User: How does this nanobody sit on its target, GM21877 from Drosophila sechellia?

Target: MFDTRITSVFDDTLYPKDLQKRAIVDQRLHYDSSALATTGRGLTAPLREGKTEIPKARFDALDEVYKTLDLFLESNDFLAGKYLTIADFHVIAVLSSTILLRDVDATMYPKLAGWIQRIRRLPYYEEANGSRMSQVANFIKSKKYTIV

Starting design: QVQLVESGGGSVQAGGSLRLSCAASGSTSSIFLMGWFRQAPGKEREGVAALSRSGFFIYYANSVKGRFTVSLDNAKNTVYLQMNSLKPEDTALYYCAALAIFYGGGGKVRVLKYWGQGTQVTVSA

Predicted structure:
Amino acid sequence: MFDTRITSVFDDTLYPKDLQKRAIVDQRLHYDSSALATTGRGLTAPLREGKTEIPKARFDALDEVYKTLDLFLESNDFLAGKYLTIADFHVIAVLSSTILLRDVDATMYPKLAGWIQRIRRLPYYEEANGSRMSQVANFIKSKKYTIV
Amino acid sequence: QVQLVESGGGSVQAGGSLRLSCAASGSTSSIFLMGWFRQAPGKEREGVAALSRSGFFIYYANSVKGRFTVSLDNAKNTVYLQMNSLKPEDTALYYCAALAIFYGGGGKVRVLKYWGQGTQVTVSA
């Protein structure tokens, strides 16, 4: 059973006042913006440019990000620690897009795969028909490419 | 900076409907979440409804599920709260809120909360 002590998107639990806990949340938000989102865009940029080939190295870079996210979850149920924070919400939104190009292999990244299931079971999670997700999925489905 | 301006409050009889609007201006591209809180006299402020700009997270308080609908027009940077089947216990000052994430140089991150001034909703029996 997931920890449900967080009942509001805007309460201080999602972005803690404790400076040490806050620093971890901030690092996870930065990692998402600087690594996961950037790596994901590196996979879609060739397709937006009309190319039909994506270098293997770009998929390898995403695999390294998945490995790092898996390590963040080695001893924690959530990305920034014991409890759900805004970092979890931020990362799952980006990760849901990158999975469309490269799924999270549960044998290679078991903690990350487990975390995805935990987040998707939250009462306030809503994957269906998000405008951003629909646009990304439609874009990717419209493209054919090979990995070189 | 983000500024939030609510509108749409007013008085209505029980069973009626109201639609609240909250327009965001300023650094709106930094907004991650938007939503609604309310506070009745003598009570603590409570979250009513919220959603992320991505659409992946949507929250409703149990007391409003099935009656209220939150939505976001990303082009207008405006969050709405459609309130149907209103009850006297929904009477409160309703606040718009936004949570924004700012990325600075050198890996800096700032997460800031913004609040509107509130709009009164009064539901008479």

Reply: Structures and outcomes here are all computed, with no lab measurement behind them. Numbering runs sequentially along each chain, not by an antibody scheme.

The binder covers a largely helical, hydrophobic surface. Its F56 and F57 in CDR2 lie against target residues including I92, A93 and Y125, while its L33, F37, A97 and L99 gather around target F10. In CDR3, Y103 hydrogen-bonds to target H90.

User: Which direction does binding move with I58V, A97F and V111W together?

Reply: Sharply downward, in the prediction, with no reliable pose. In the starting design, binder I58 touches target E126, A97 touches F10, and V111 fits against Y15 and I86. The larger rings may crowd the interface, but no single mutation can be blamed.

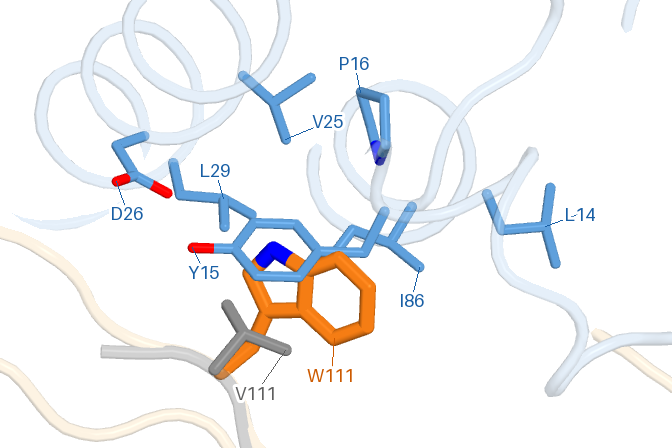
V111W is laid onto the earlier pose, with the old side chain gray, the new one orange, and target residues including Y15 and I86 blue. These views use one predicted model apiece and draw its polar contacts as dashes; a bond that most other predictions lack is treated as absent in the text.

User: Does F56L alone retain, exceed or fall short of the baseline's binding?

Reply: It is predicted to retain it. Leucine loses target S96 but keeps A93, Y125, M133 and the backbone hydrogen bond to E126, so the ring seems dispensable. The starting design remains the baseline.

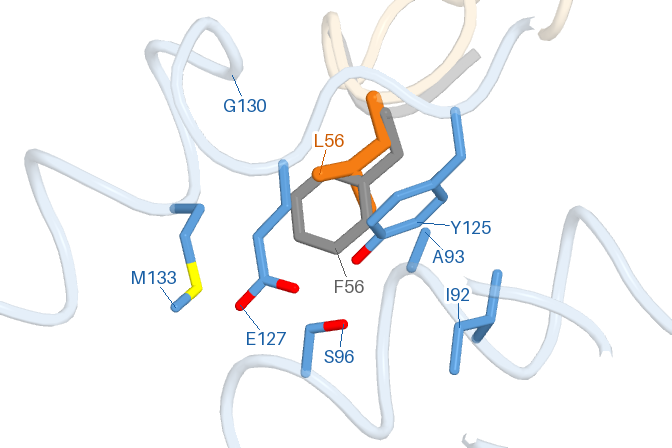
F56L is shown with target A93, S96, Y125 and M133.

User: Is binding preserved with F56R?

Reply: No, predicted binding falls steeply, and the model finds no convincing pose. Since phenylalanine and leucine both suit this spot, the nonpolar patch around target A93 and M133 probably disfavors a long, charged side chain.

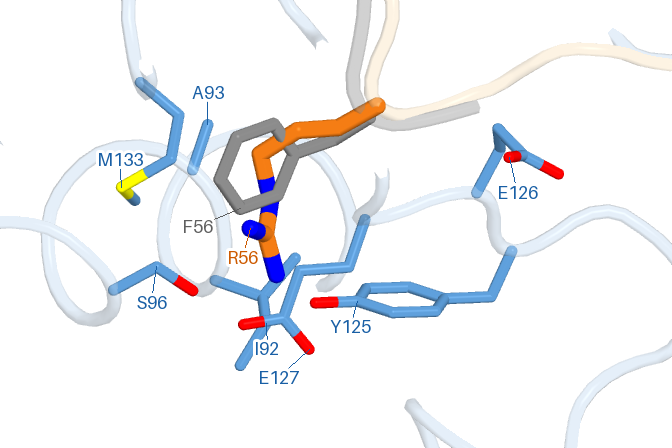
F56R is laid onto the earlier pose near target A93, Y125 and M133.

User: Can K108S out-bind the baseline?

Reply: No, the prediction is a tie. Neither side chain at this CDR3 position makes lasting contact with the target, and the mutation is not kept.

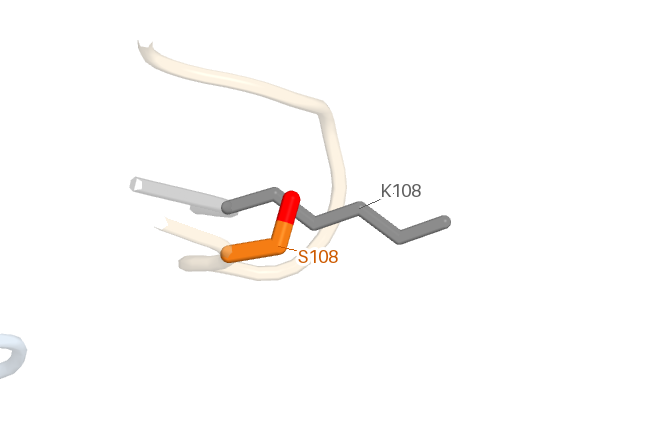
K108S is shown with no target residue close enough to draw.

User: Does the binder do better with T28V, S52F and F56L?

Reply: Yes, predicted binding improves, and all three enter the baseline. In CDR2, F52 reaches target F89, where serine had no steady contact, and L56 rests against I92, A93 and Y125. Position 28 stays off the interface. With F56L neutral alone, the new aromatic contact is a plausible cause, though S52F is not isolated.

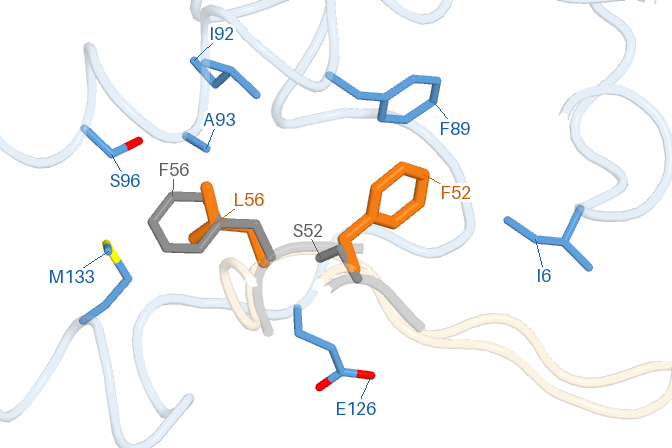
F56L and S52F are shown with target F89, I92 and A93.

User: Which way does binding go with F57D, L99Y and V111A?

Reply: Far downward, as modelled, leaving no dependable pose. Binder F57 had filled a pocket of target F89, I92, I119, L122, Y124 and Y125, where a carboxylate would be poorly solvated. Alanine may also underfill the space by target Y15 and I86, while L99 had only grazed F10. Their separate effects are unknown.

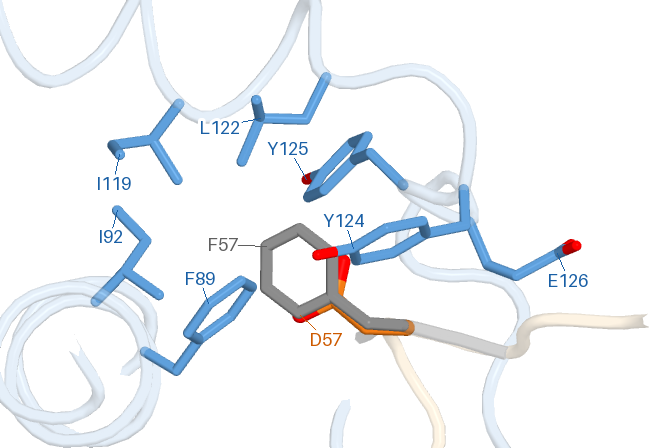
F57D is laid onto the earlier pose among target F89, I92, I119 and Y124.

User: Does K113D match, exceed or fall short of the baseline?

Reply: It exceeds it in predicted binding and is carried forward. This CDR3 lysine had touched target F10 and hydrogen-bonded to its backbone. Aspartate instead forms a salt bridge with target R5 and a hydrogen bond to the I6 backbone, so complementary charge likely helps. The pose also shifts: binder F37 leaves F10 for T4 and V9, and binder F52 picks up F10.

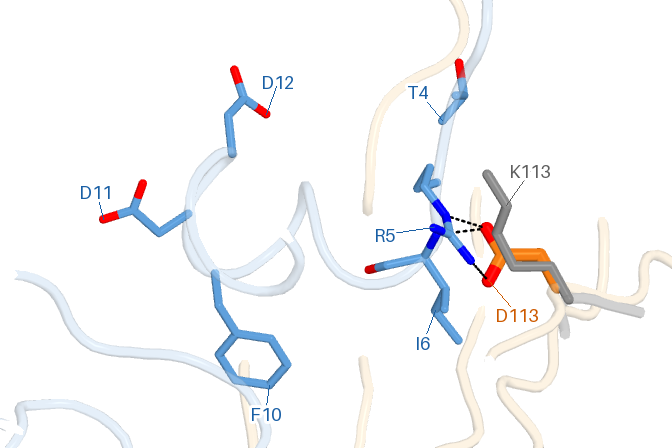
K113D is shown with target R5, I6 and F10.

User: Is binding preserved with Y59K?

Reply: Preserved and improved, by prediction, making this the new baseline. The CDR2 lysine keeps tyrosine's contacts with target V9, F10 and Y124 and adds hydrogen bonds to the V9 and F10 backbone. Binder F32 also gains target I86. Either the new bonds or relief from a bulky ring could be responsible.

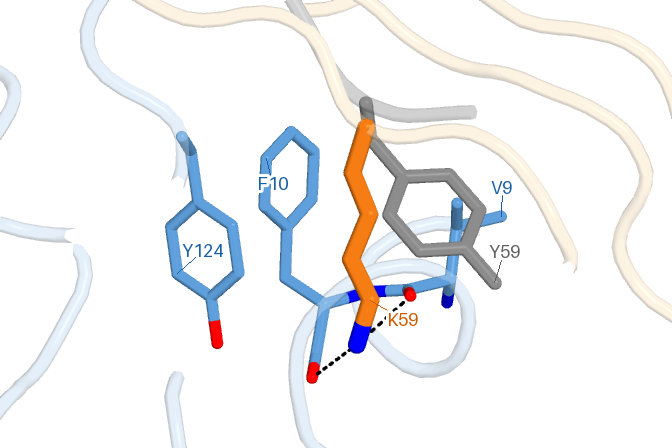
Y59K is shown with target V9, F10 and Y124.

User: Can F52D out-bind the baseline?

Reply: No, it is predicted to fall far short, without a credible pose. Binder F52 had nestled against target F10 and F89. Serine was tolerated here earlier, so placing a charge beside those rings probably costs more than simply losing the phenylalanine.

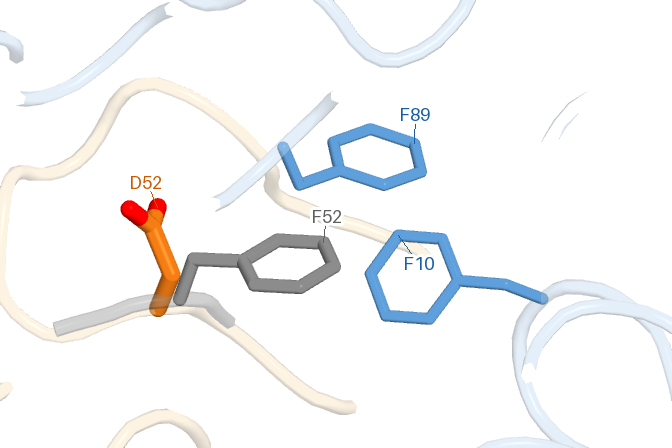
F52D is laid onto the earlier pose beside target F10 and F89.

User: Is binding better with A98I, G107S and V111E?

Reply: No, the prediction is much worse, and the pose moves. Binder V111 had lain against target Y15 and I86, with a backbone hydrogen bond to R5; glutamate goes to M1 and F2 instead. I98 loses alanine's faint touch on target I6, and S107 gains a backbone hydrogen bond to target S33. A charge abandoning a hydrophobic site is a reasonable suspect, but the mutations are not separated.

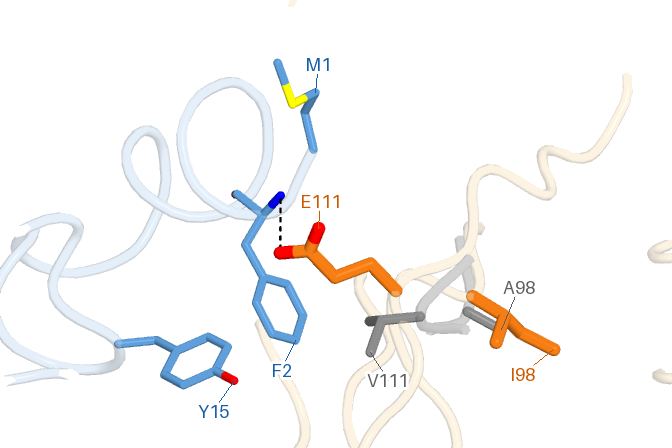
V111E and A98I are shown near target M1, F2 and Y15, with the old binder laid onto the new pose.

User: Which direction does F57M take binding?

Reply: Downward, in the prediction. Methionine still meets target F89, Y124 and Y125 but loses I92, I119 and L122. Hydrophobicity alone seems insufficient, and the broad ring probably fills this pocket better.

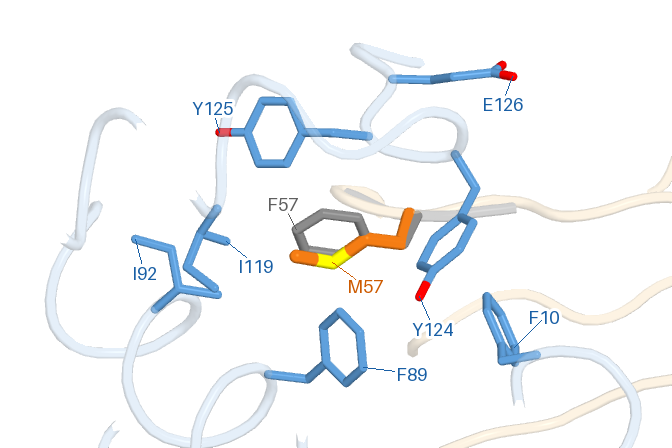
F57M is shown with target F89, I92, I119, Y124 and Y125.

User: Does L99F retain, exceed or fall short of the baseline's binding?

Reply: It is predicted to fall short. Leucine at this CDR3 position touches target I6, and phenylalanine adds T4 and R5. However, binder F32 loses target F89, L33 loses T7, and F37 loses I6, suggesting that the extra bulk unsettles its neighbors.

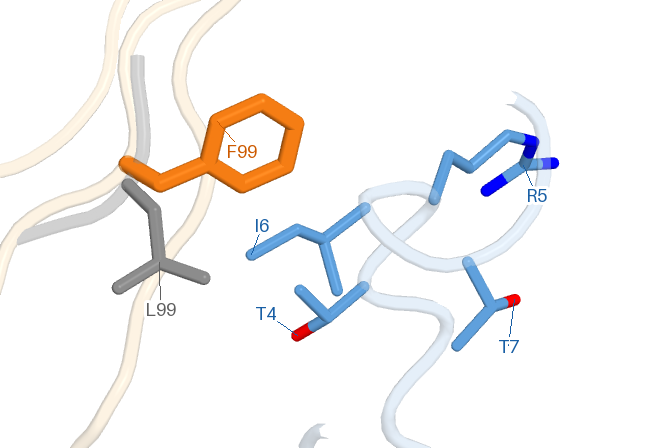
L99F is shown with target T4, R5, I6 and T7.

User: Is binding preserved with L33D?

Reply: No, computed binding is greatly reduced. This CDR1 leucine had sat against target I6, T7 and F10, whereas aspartate only brushes I6 and H90. The pose shifts, and binder F32 loses target I86 and F89. A charge appears to disrupt this hydrophobic cluster.

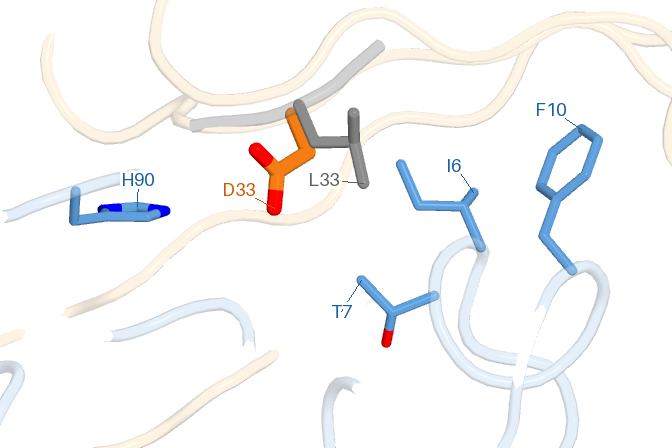
L33D is shown with target I6, T7, F10 and H90.

User: Can K59A out-bind the baseline?

Reply: No, they tie in the prediction, and K59 stays. Alanine still touches target V9, F10 and Y124 but lacks lysine's hydrogen bonds. Those bonds therefore seem dispensable, and the earlier gain may owe more to removing tyrosine.

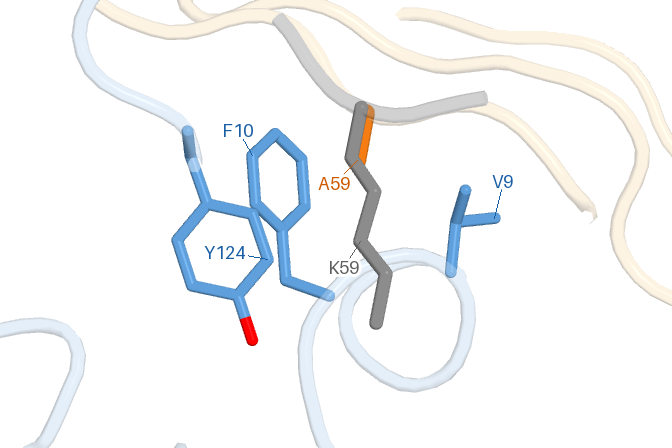
K59A is shown with target V9, F10 and Y124.

User: Does the binder do better with A97S?

Reply: No, predicted binding is about the same, so the baseline stands. Serine touches target I6 as alanine does, and either small residue seems to fit. Binder D113 loses its hydrogen bond to the I6 backbone at no evident cost.

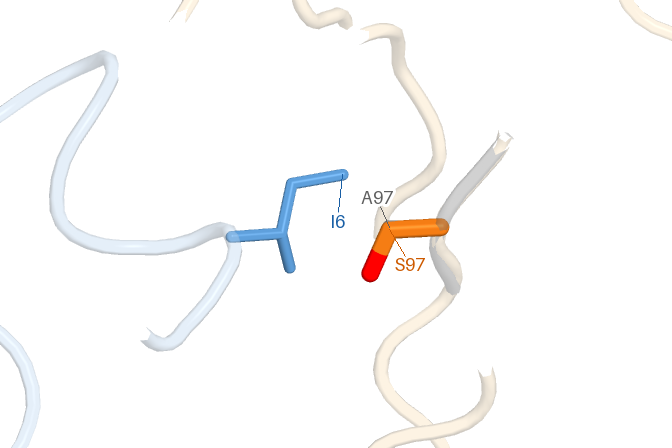
A97S is shown with target I6.

User: Which way does binding move with L33M, I58F and K59M?

Reply: Downward, as modelled. Binder M33 keeps target T7 but loses I6 and F10, and M59 trades V9 and F10 for F89. F58 retains isoleucine's contact with target E126 and backbone bond to Y124. Looser packing around target F10 may explain the drop, though it cannot be assigned to one mutation.

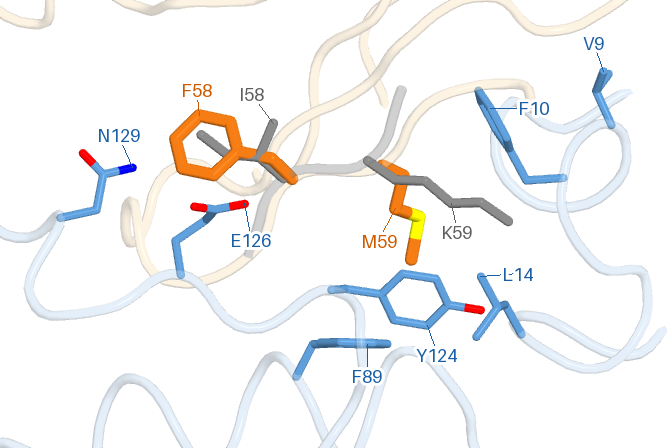
K59M and I58F are shown with target V9, F10, F89, Y124 and E126.

User: Which design is best overall, and what does this target want?

Reply: The best carries T28V, S52F, F56L, Y59K and K113D. Its modelled interface is confident, and it is predicted to bind far better than the start.

Final design: QVQLVESGGGSVQAGGSLRLSCAASGSVSSIFLMGWFRQAPGKEREGVAALFRSGLFIKYANSVKGRFTVSLDNAKNTVYLQMNSLKPEDTALYYCAALAIFYGGGGKVRVLDYWGQGTQVTVSA

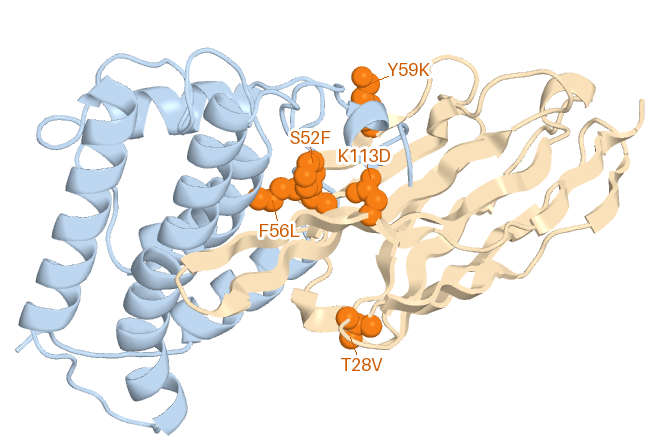
The final complex has the target pale blue, the binder pale orange, and side chains that differ from the start as orange spheres.

The predictions favor a closely fitted hydrophobic core on the binder: F57 in the pocket around target I92 and I119, F52 against F10 and F89, L33 against I6 and F10, and leucine or phenylalanine at 56. At the edge, they favor D113 opposite target R5. Binder position 59 accepts lysine or alanine, and 97 accepts alanine or serine. Keeping V111 is prudent, although it is only ever changed alongside other residues.

They disfavor aspartate at binder positions 33 and 52, arginine at 56, methionine at 57 and phenylalanine at 99. Charge appears useful where the target offers a partner and costly within the hydrophobic core.